Side-chain changes at a nanobody interface with a bacterial DUF4258 protein

A helical glutamate, carrying a negative charge amid leucines and an isoleucine, distinguished the site examined on the target, a bacterial DUF4258 domain-containing protein.

Target sequence: MKHTHYFETDVLHRRPEIKLEWLEEAILYPDKKAVQENGRIRFWKWIDEAQKYLRVITLEDGETIHNAFFDRGFKR

Starting nanobody sequence: DVQLVESGGGLVQAGGSLGLSCAASGTTLGNALLGWYRQAPGKQREMVATSFLSILIRYADSAKGRFTISRDNAKNTVYLQMNSLKPEDTAVYYCNYKANRGGLGLVEYWGQGTQVTVSS

Co-folded model of the target and the binder:
């Protein structure tokens, strides 16, 4: 039996405080987006419920979530 | 260009089942927000089901327990299985794709729709 690719995202196991809805908001409606030198894509979103910026990082395909965490160093 | 093509609509008796498909071309399903919407004559288009990353799934109250959204990334296709159909489910059903693209920002695509008619 096969898990979906997204069910096993390492981020959700490491950071249970991050809601899936916040990942959706950050990817679809980011406050800022930037492409890294290695091709990965960073998305930033202010999360009112958490009072923090969420950073989501995808691989170069823009589809595979690589990491997500609250980015205390991000300045808008 | 991204295109969405719905299929599987038709005439069905109340209590019956119908499976809809939406084939996407010009993109991958990826981290897009995929959705099924419907519009009955004289009514506004309404959400039926959405799927983000295959794990965040939402249904309208009218669809819960009867409809199932799913996706097959290898076939680049999103599905809506509709069971226990009622006459009030009669509508044109639309596939929706919403994603954030590189230089284009947020993009949204709609299919042309497929008619579902449920007879009493």
């Amino acid at each position: 039996m096969k898990h979906t690719h997204y069910f096993e995202t390492d981020v959700l196991h490491r950071r249970p405080e991050i809601k899936l809805e916040w990942l959706e908001e950050a990817i679809l409606y980011p406050d800022k987006k930037a492409v890294q030198e290695n091709g990965r894509i960073r998305f930033w979103k202010w999360i009112d419920e958490a009072q923090k910026y969420l950073r989501v990082i995808t691989l170069e395909d823009g589809e595979t979530i690589h990491n997500a965490f609250f980015d205390r160093g991000f300045k808008r | 260009d991204v295109q969405l093509v719905e299929s599987g609509g038709g005439l069905v008796q109340a209590g019956g089942s119908l499976g809809l498909s939406c084939a996407a071309s010009g993109t991958t399903l990826g981290n897009a927000l995929l959705g099924w919407y419907r519009q009955a004559p004289g009514k506004q288009r309404e959400m039926v089901a959405t799927s983000f990353l295959s794990i965040l799934i939402r249904y309208a109250d009218s669809a819960k327990g009867r409809f199932t959204i799913s996706r097959d990334n290898a076939k680049n296709t999103v599905y809506l299985q509709m069971n226990s159909l009622k006459p009030e489910d009669t509508a044109v059903y639309y596939c929706n794709y919403k994603a954030n693209r590189g230089g284009l920002g947020l993009v949204e695509y709609w299919g042309q729709g497929t008619q579902v008619t449920v007879s009493s």

All structures and outcomes described here were computed predictions, not laboratory measurements. Numbering runs sequentially along each chain and follows no antibody scheme. Mutations were made in the binder's three antigen-binding loops, CDR1 to CDR3. Each mutant was built on and compared with the baseline, the best design so far, and its mutations were carried forward only if it ranked better.

(1) R58I with R101E ranked worse than the starting design. In CDR2, R58 had formed a salt bridge with the helical glutamate, target E24, while R101 in CDR3 had only grazed target K33. The mutant could not be placed reliably, but isoleucine cannot pair with a carboxylate, so loss of the bridge was a plausible cost.

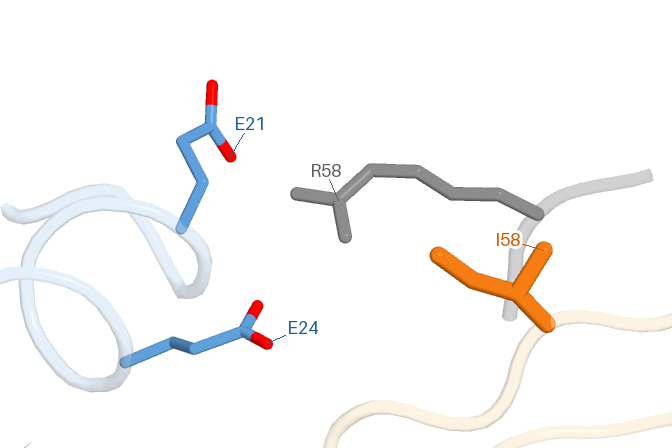
R58I beside target E21 and E24, with the old side chain in gray, the new one in orange and target residues in blue. Dashes in these pictures mark polar contacts in a single prediction; the description keeps to bonds found in a majority of the models.

(2) G30R and L56G reduced predicted binding. L56 in CDR2 had rested against target L20, E21 and E24, whereas G30 in CDR1 had scarcely reached target E63. No dependable pose emerged. Glycine has no side chain and presumably left that stretch of helix uncovered, although the added arginine may also have interfered.

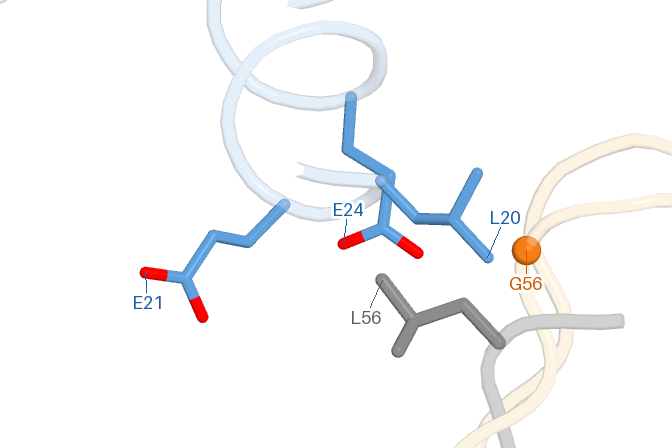
L56G with target L20, E21 and E24.

(3) The predicted effect of L33F, F52Y, I55L and L56K was strongly negative. Between them, the original CDR1 and CDR2 residues had covered target L20, E21, L23, E24 and L28. Added bulk, a hydroxyl or a charge could each have disturbed this packing, but the mutant's uncertain placement left the cause open.

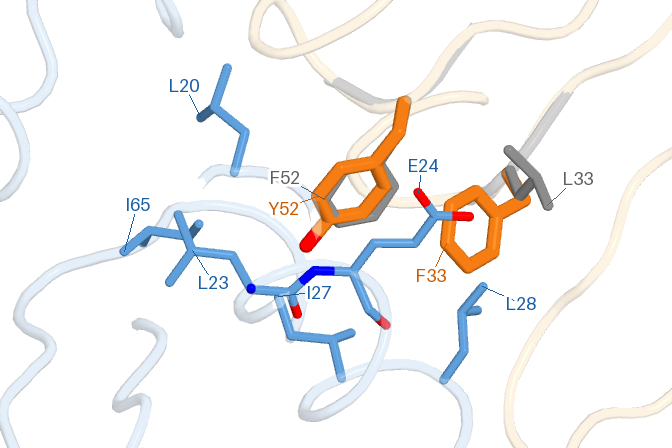
F52Y and L33F, superimposed on the baseline pose, with target L20, L23, E24, I27 and L28.

(4) F52I with L53E gave a much poorer predicted binder. In CDR2, F52 had lain against target L23 and E24, and L53 against target I65. Although no reliable complex was obtained, removing an aromatic face and putting a carboxylate beside a nonpolar residue were both likely penalties.

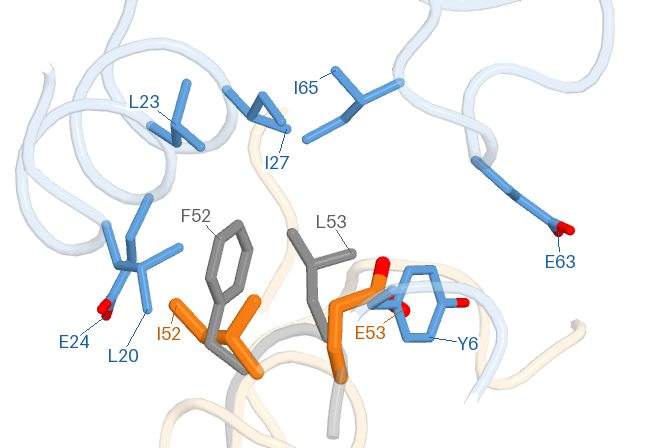
F52I and L53E, overlaid on the baseline pose, near target L23, E24 and I65.

(5) L33I and R58V were predicted to diminish binding. Binder L33 had contacted target E24 and L28, and the mutant's position was unresolved. As in the first mutant, an aliphatic residue replaced the salt-bridging arginine, again suggesting that its charge mattered, though altered branching at position 33 could have contributed.

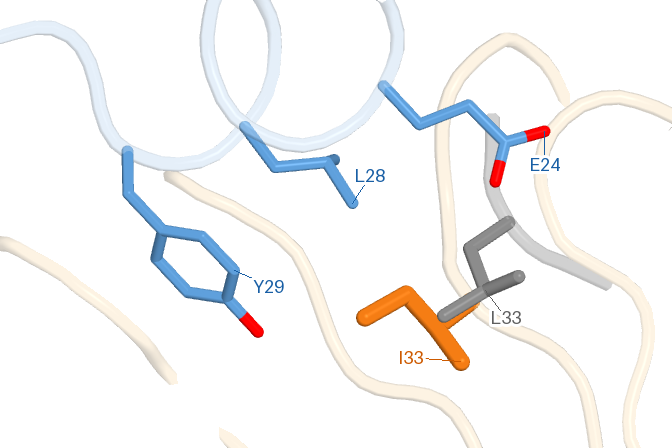
L33I with target E24, L28 and Y29.

(6) The mutant carrying L33F, L53M, S54Y and N100Q ranked worse. In CDR3, N100 had hydrogen-bonded to target K33 and the backbone of I27 and L28. Binder L33 and L53 had supplied nonpolar packing, while S54 had no lasting contact. With all three loops altered and no trustworthy pose, the loss could not be assigned to one mutation.

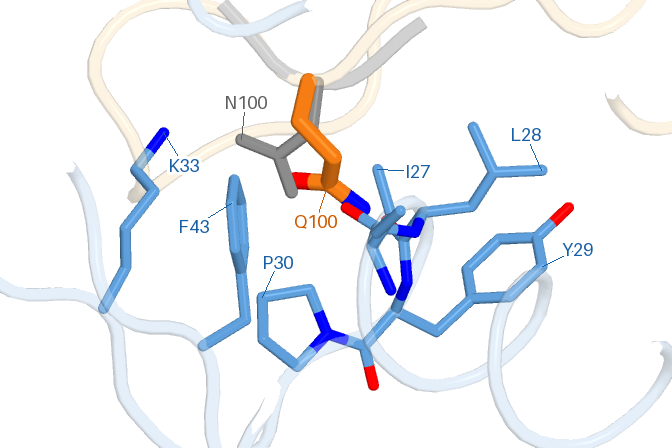
N100Q, superimposed on the baseline pose, with target I27, L28, P30 and K33.

(7) N31L with F52W greatly improved predicted binding and became the baseline. In CDR1, L31 gave up the asparagine's hydrogen bond to the target G62 backbone, kept contact with I27 and E63, and added I65. W52 retained target L23 and E24 and extended to I27. Elsewhere, binder L53 gained target E8, and binder L106 lost target L28. Fuller burial of the nonpolar surface around target I27 probably outweighed the lost bond, although the two mutations could not be credited separately.

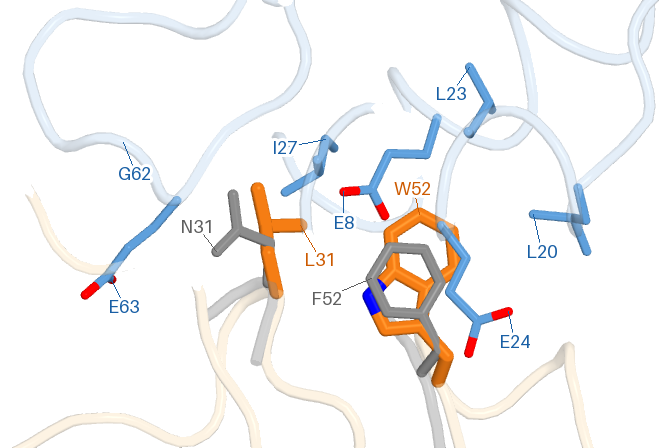
N31L and F52W with target L23, E24, I27, G62 and E63.

(8) W52F with L106V had a negative predicted effect. F52 still touched target L23 and E24 but no longer I27. In CDR3, V106 kept target Y29 and added L28, while the backbone of binder G102 lost its hydrogen bond to target K33. The result was consistent with a preference for the broader tryptophan ring, without excluding a cost from valine.

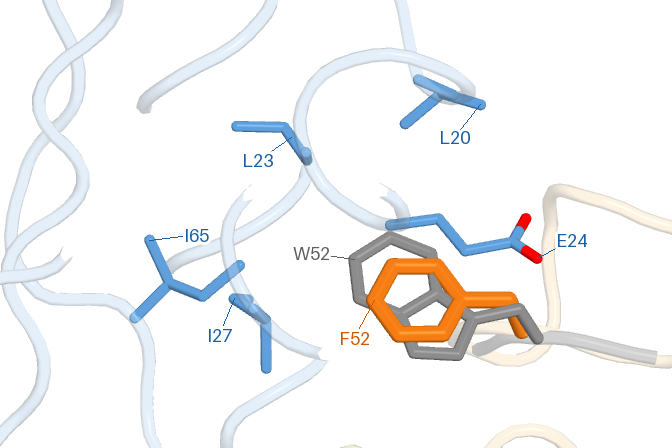
W52F among target L20, L23, E24, I27 and I65.

(9) L53I, I55L, N100Q and G102I together ranked better, and all were retained. Q100 preserved hydrogen bonds to target K33 and the L28 backbone, and its packing spread from L28 to P30 and K33. I102 reached target V35 and I41, while the backbone bond to K33 passed from binder position 102 to R101. I53 and L55 made only glancing contacts. The gain therefore seemed to arise in CDR3, which now covered nonpolar strand residues. N100Q and I55L had each appeared in poorer mutants, showing how little a combined result says about one mutation.

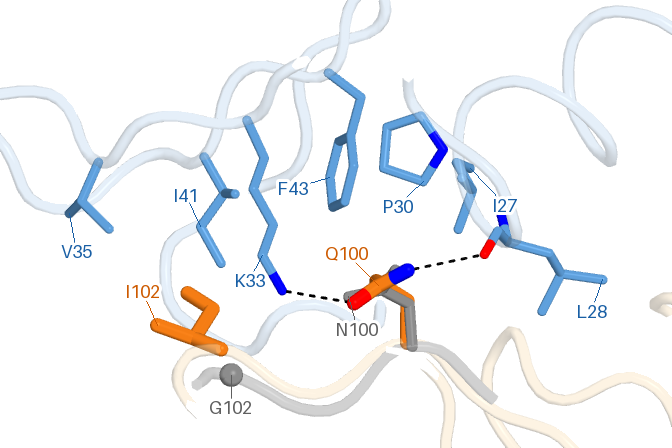
N100Q and G102I with target L28, P30, K33, V35 and I41.

(10) Predicted binding was sharply reduced by T28I, L55F, Q100G and L106V. In CDR1, T28 had hydrogen-bonded to target E63, and in CDR3, Q100 had linked target L28 and K33. No firm pose was found. Neither isoleucine nor glycine offers a side-chain hydrogen bond, which may explain part of the decline.

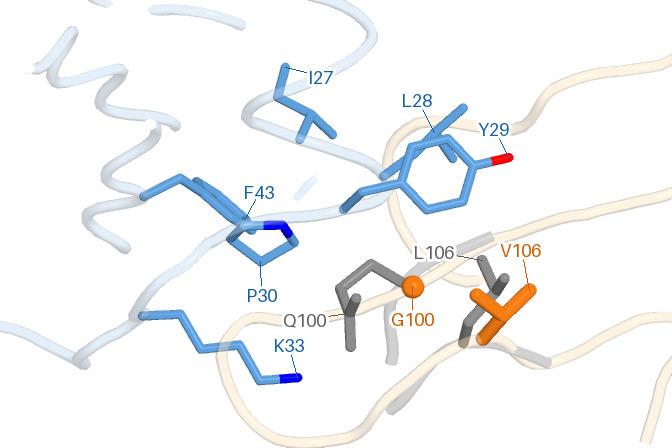
Q100G and L106V, overlaid on the baseline pose, with target L28, Y29, P30 and K33.

(11) L34I with G103V was a better predicted binder and became the next baseline. Position 34 in CDR1 had no persistent target contact before or after, and V103 in CDR3 lost the glycine's faint contact with target K33. The binder's I102 backbone gained a hydrogen bond to that lysine, while binder L31 lost target I65. Direct contacts did not explain the gain, which may have come from a change in loop shape or flexibility.

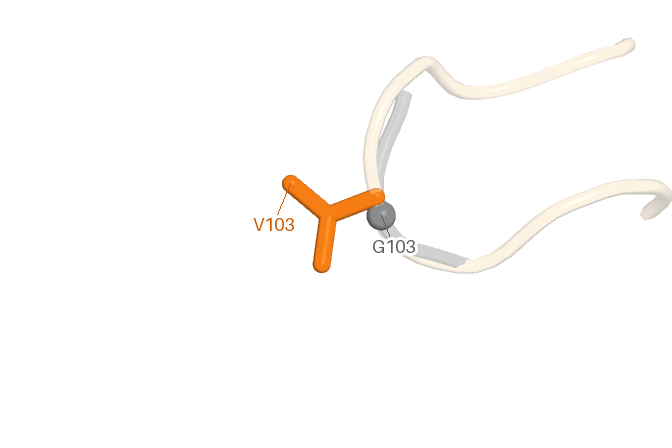
G103V, with no target residue near enough to be drawn.

(12) S54Y, L55I, R58L and L106E ranked far worse. In the baseline, S54 hydrogen-bonded to target Y6 through both backbone and side chain, L55 met target L20, R58 paired with target E24, and L106 lay against target Y29. The mutant had no reliable placement. Loss of the small serine or the salt bridge, or a charge introduced beside an aromatic ring, could each have been responsible.

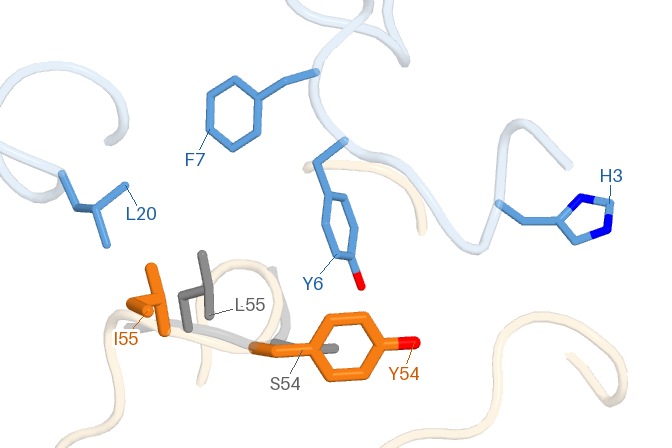
L55I and S54Y, superimposed on the baseline pose, with target H3, Y6, F7 and L20.

(13) L33Y and R101E were predicted to diminish binding markedly. Yet Y33 still contacted target L28, and E101 kept the backbone bond to target K33. Binder L31 even regained target I65, and binder K98 formed a hydrogen bond to target Y29. These contacts did not account for the loss, and showed that added interactions need not mean a better design.

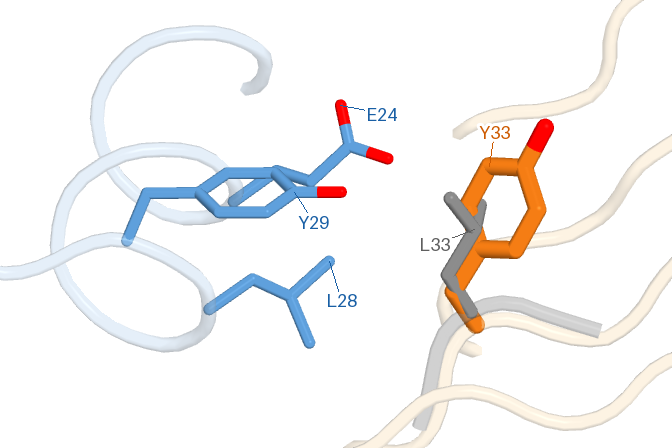
L33Y beside target E24, L28 and Y29.

(14) For L55P with L56R, the predicted effect was strongly negative. Both CDR2 leucines had covered target L20, with L56 also lying along E21 and E24. Arginine might seem suited to those glutamates, but no convincing complex formed. The site may favor nonpolar packing along their carbon chains, or proline may have distorted the loop.

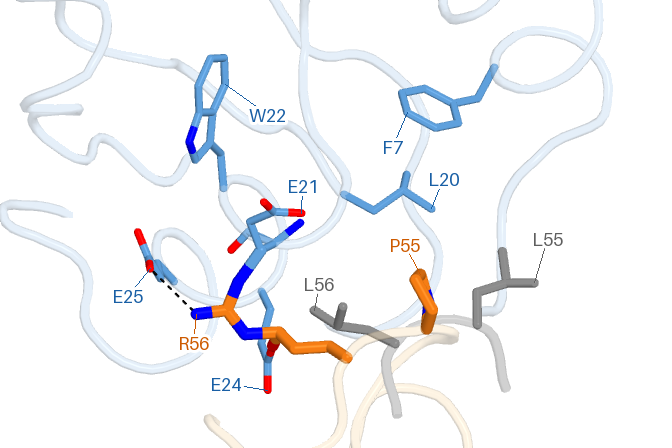
L56R and L55P near target F7, L20, E21 and E24.

(15) Restoring the starting residues through L31N and W52F gave a far poorer predicted binder. N31 hydrogen-bonded to the backbone of target G62 and E63 and touched I65, but lost Y6. F52 kept the tryptophan's partners. Binder I53 moved from target Y6 and F7 to I65, and binder S54 lost a hydrogen bond to Y6. The L31 and W52 pair thus appeared to help hold CDR2 against the target's aromatic loop.

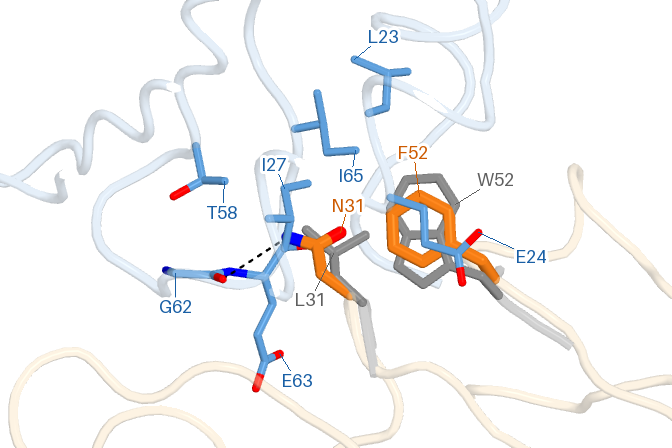
L31N and W52F with target L23, E24, I27, G62, E63 and I65.

(16) L31F, W52F, I53L and L55I ranked much worse. F31 left target Y6 and spread over I27, T58 and G62 through I65, while F52 exchanged target L23 for L28. I55 kept target L20, but L53 lost the isoleucine's packing against target Y6 and F7. Hydrogen bonds from binder T28 to target E63 and binder S54 to target Y6 also disappeared. The broad contacts of F31 apparently failed to offset these losses.

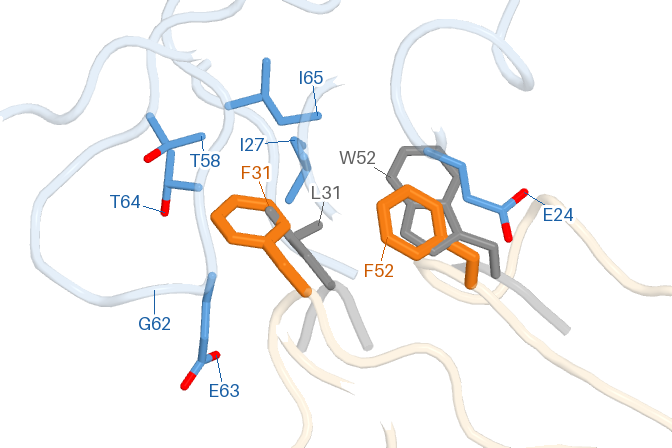
L31F and W52F among target E24, I27, T58, G62, E63, T64 and I65.

(17) L56K with Q100T greatly reduced predicted binding, and the pose was undetermined. Lysine put a charge where leucine had covered target L20, E21 and E24, while threonine was probably too short to link the target's L28 backbone and K33 as glutamine had. Either change could have been costly.

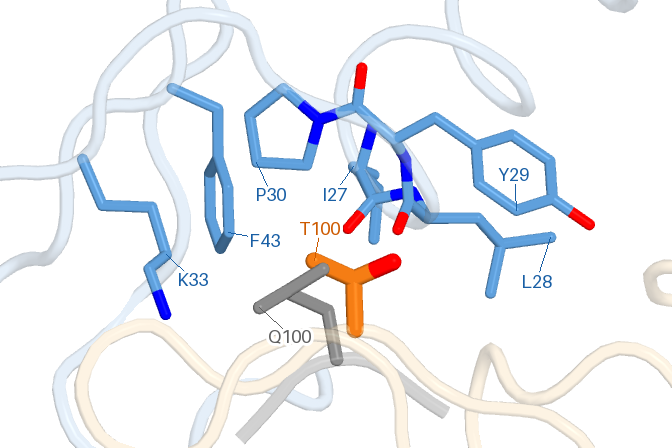
Q100T, overlaid on the baseline pose, with target I27, L28, P30 and K33.

(18) I53F and L106Y had a large negative predicted effect. I53 had nestled against target Y6 and F7, and L106 against target Y29. Aromatic partners do not necessarily call for aromatic side chains, and the larger rings may have fitted poorly here, although there was no dependable structure to confirm this.

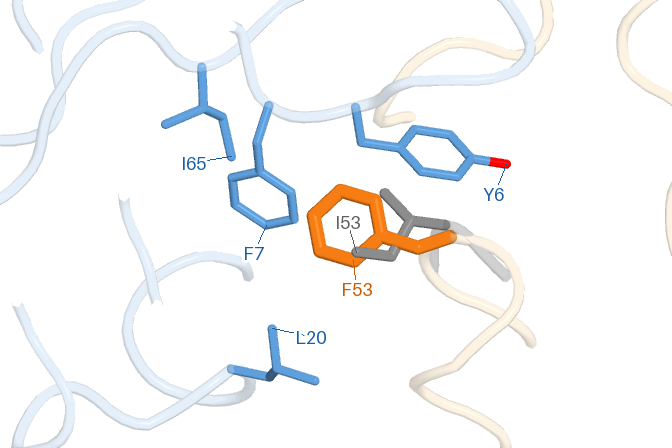
I53F, superimposed on the baseline pose, with target Y6, F7, L20 and I65.

(19) G105D with L106M ranked far worse. In CDR3, D105 only brushed target K33, as glycine had, and formed no salt bridge. M106 kept target Y29 and added L28, and binder W52 gained target L20. However, binder L31 and I53 both lost target Y6, and I53 also lost F7, suggesting that changes in CDR3 had shifted the other loops unfavorably.

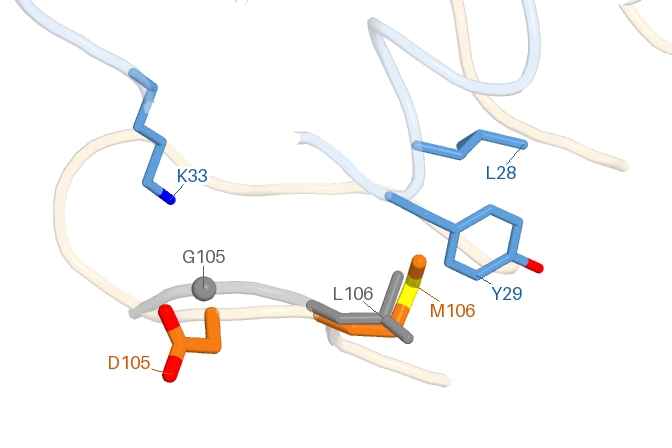
L106M and G105D with target L28, Y29 and K33.

The best design overall was mutant 11, which ranked far better than the start and had a confidently predicted interface. It carried N31L, L34I, F52W, L53I, I55L, N100Q, G102I and G103V.

Final sequence: DVQLVESGGGLVQAGGSLGLSCAASGTTLGLALIGWYRQAPGKQREMVATSWISLLIRYADSAKGRFTISRDNAKNTVYLQMNSLKPEDTAVYYCNYKAQRIVLGLVEYWGQGTQVTVSS

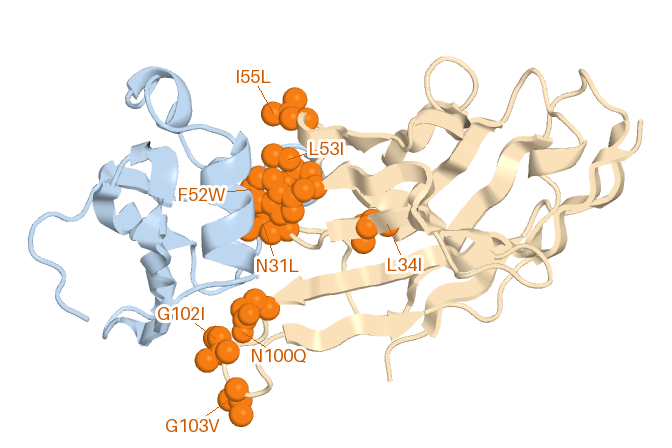
The final complex, with the target in pale blue, the binder in pale orange and side chains that differ from the start as orange spheres.

Taken together, the predictions favored nonpolar cover for the target helix from L20 to L28, supplied by binder L31 and the large ring of W52, with leucines at 33, 55 and 56. Around this core they favored aliphatic side chains: I53 against target Y6 and F7, I102 against target V35 and I41, and L106 against target Y29. The preferred polar contacts joined binder R58 to target E24, T28 to target E63, S54 and framework N73 to target Y6, and Q100 to the target L28 backbone and K33, with the CDR3 backbone also engaging that lysine.

Because mutations always came in groups, these positional preferences remained inferences. The predictions disfavored combinations that removed R58, shortened W52 or Q100, placed charge at binder positions 53, 56 or 106, or introduced aromatic rings at 31, 33, 53 to 55 or 106. They also disfavored gaining contacts elsewhere at the expense of those with target Y6 and F7.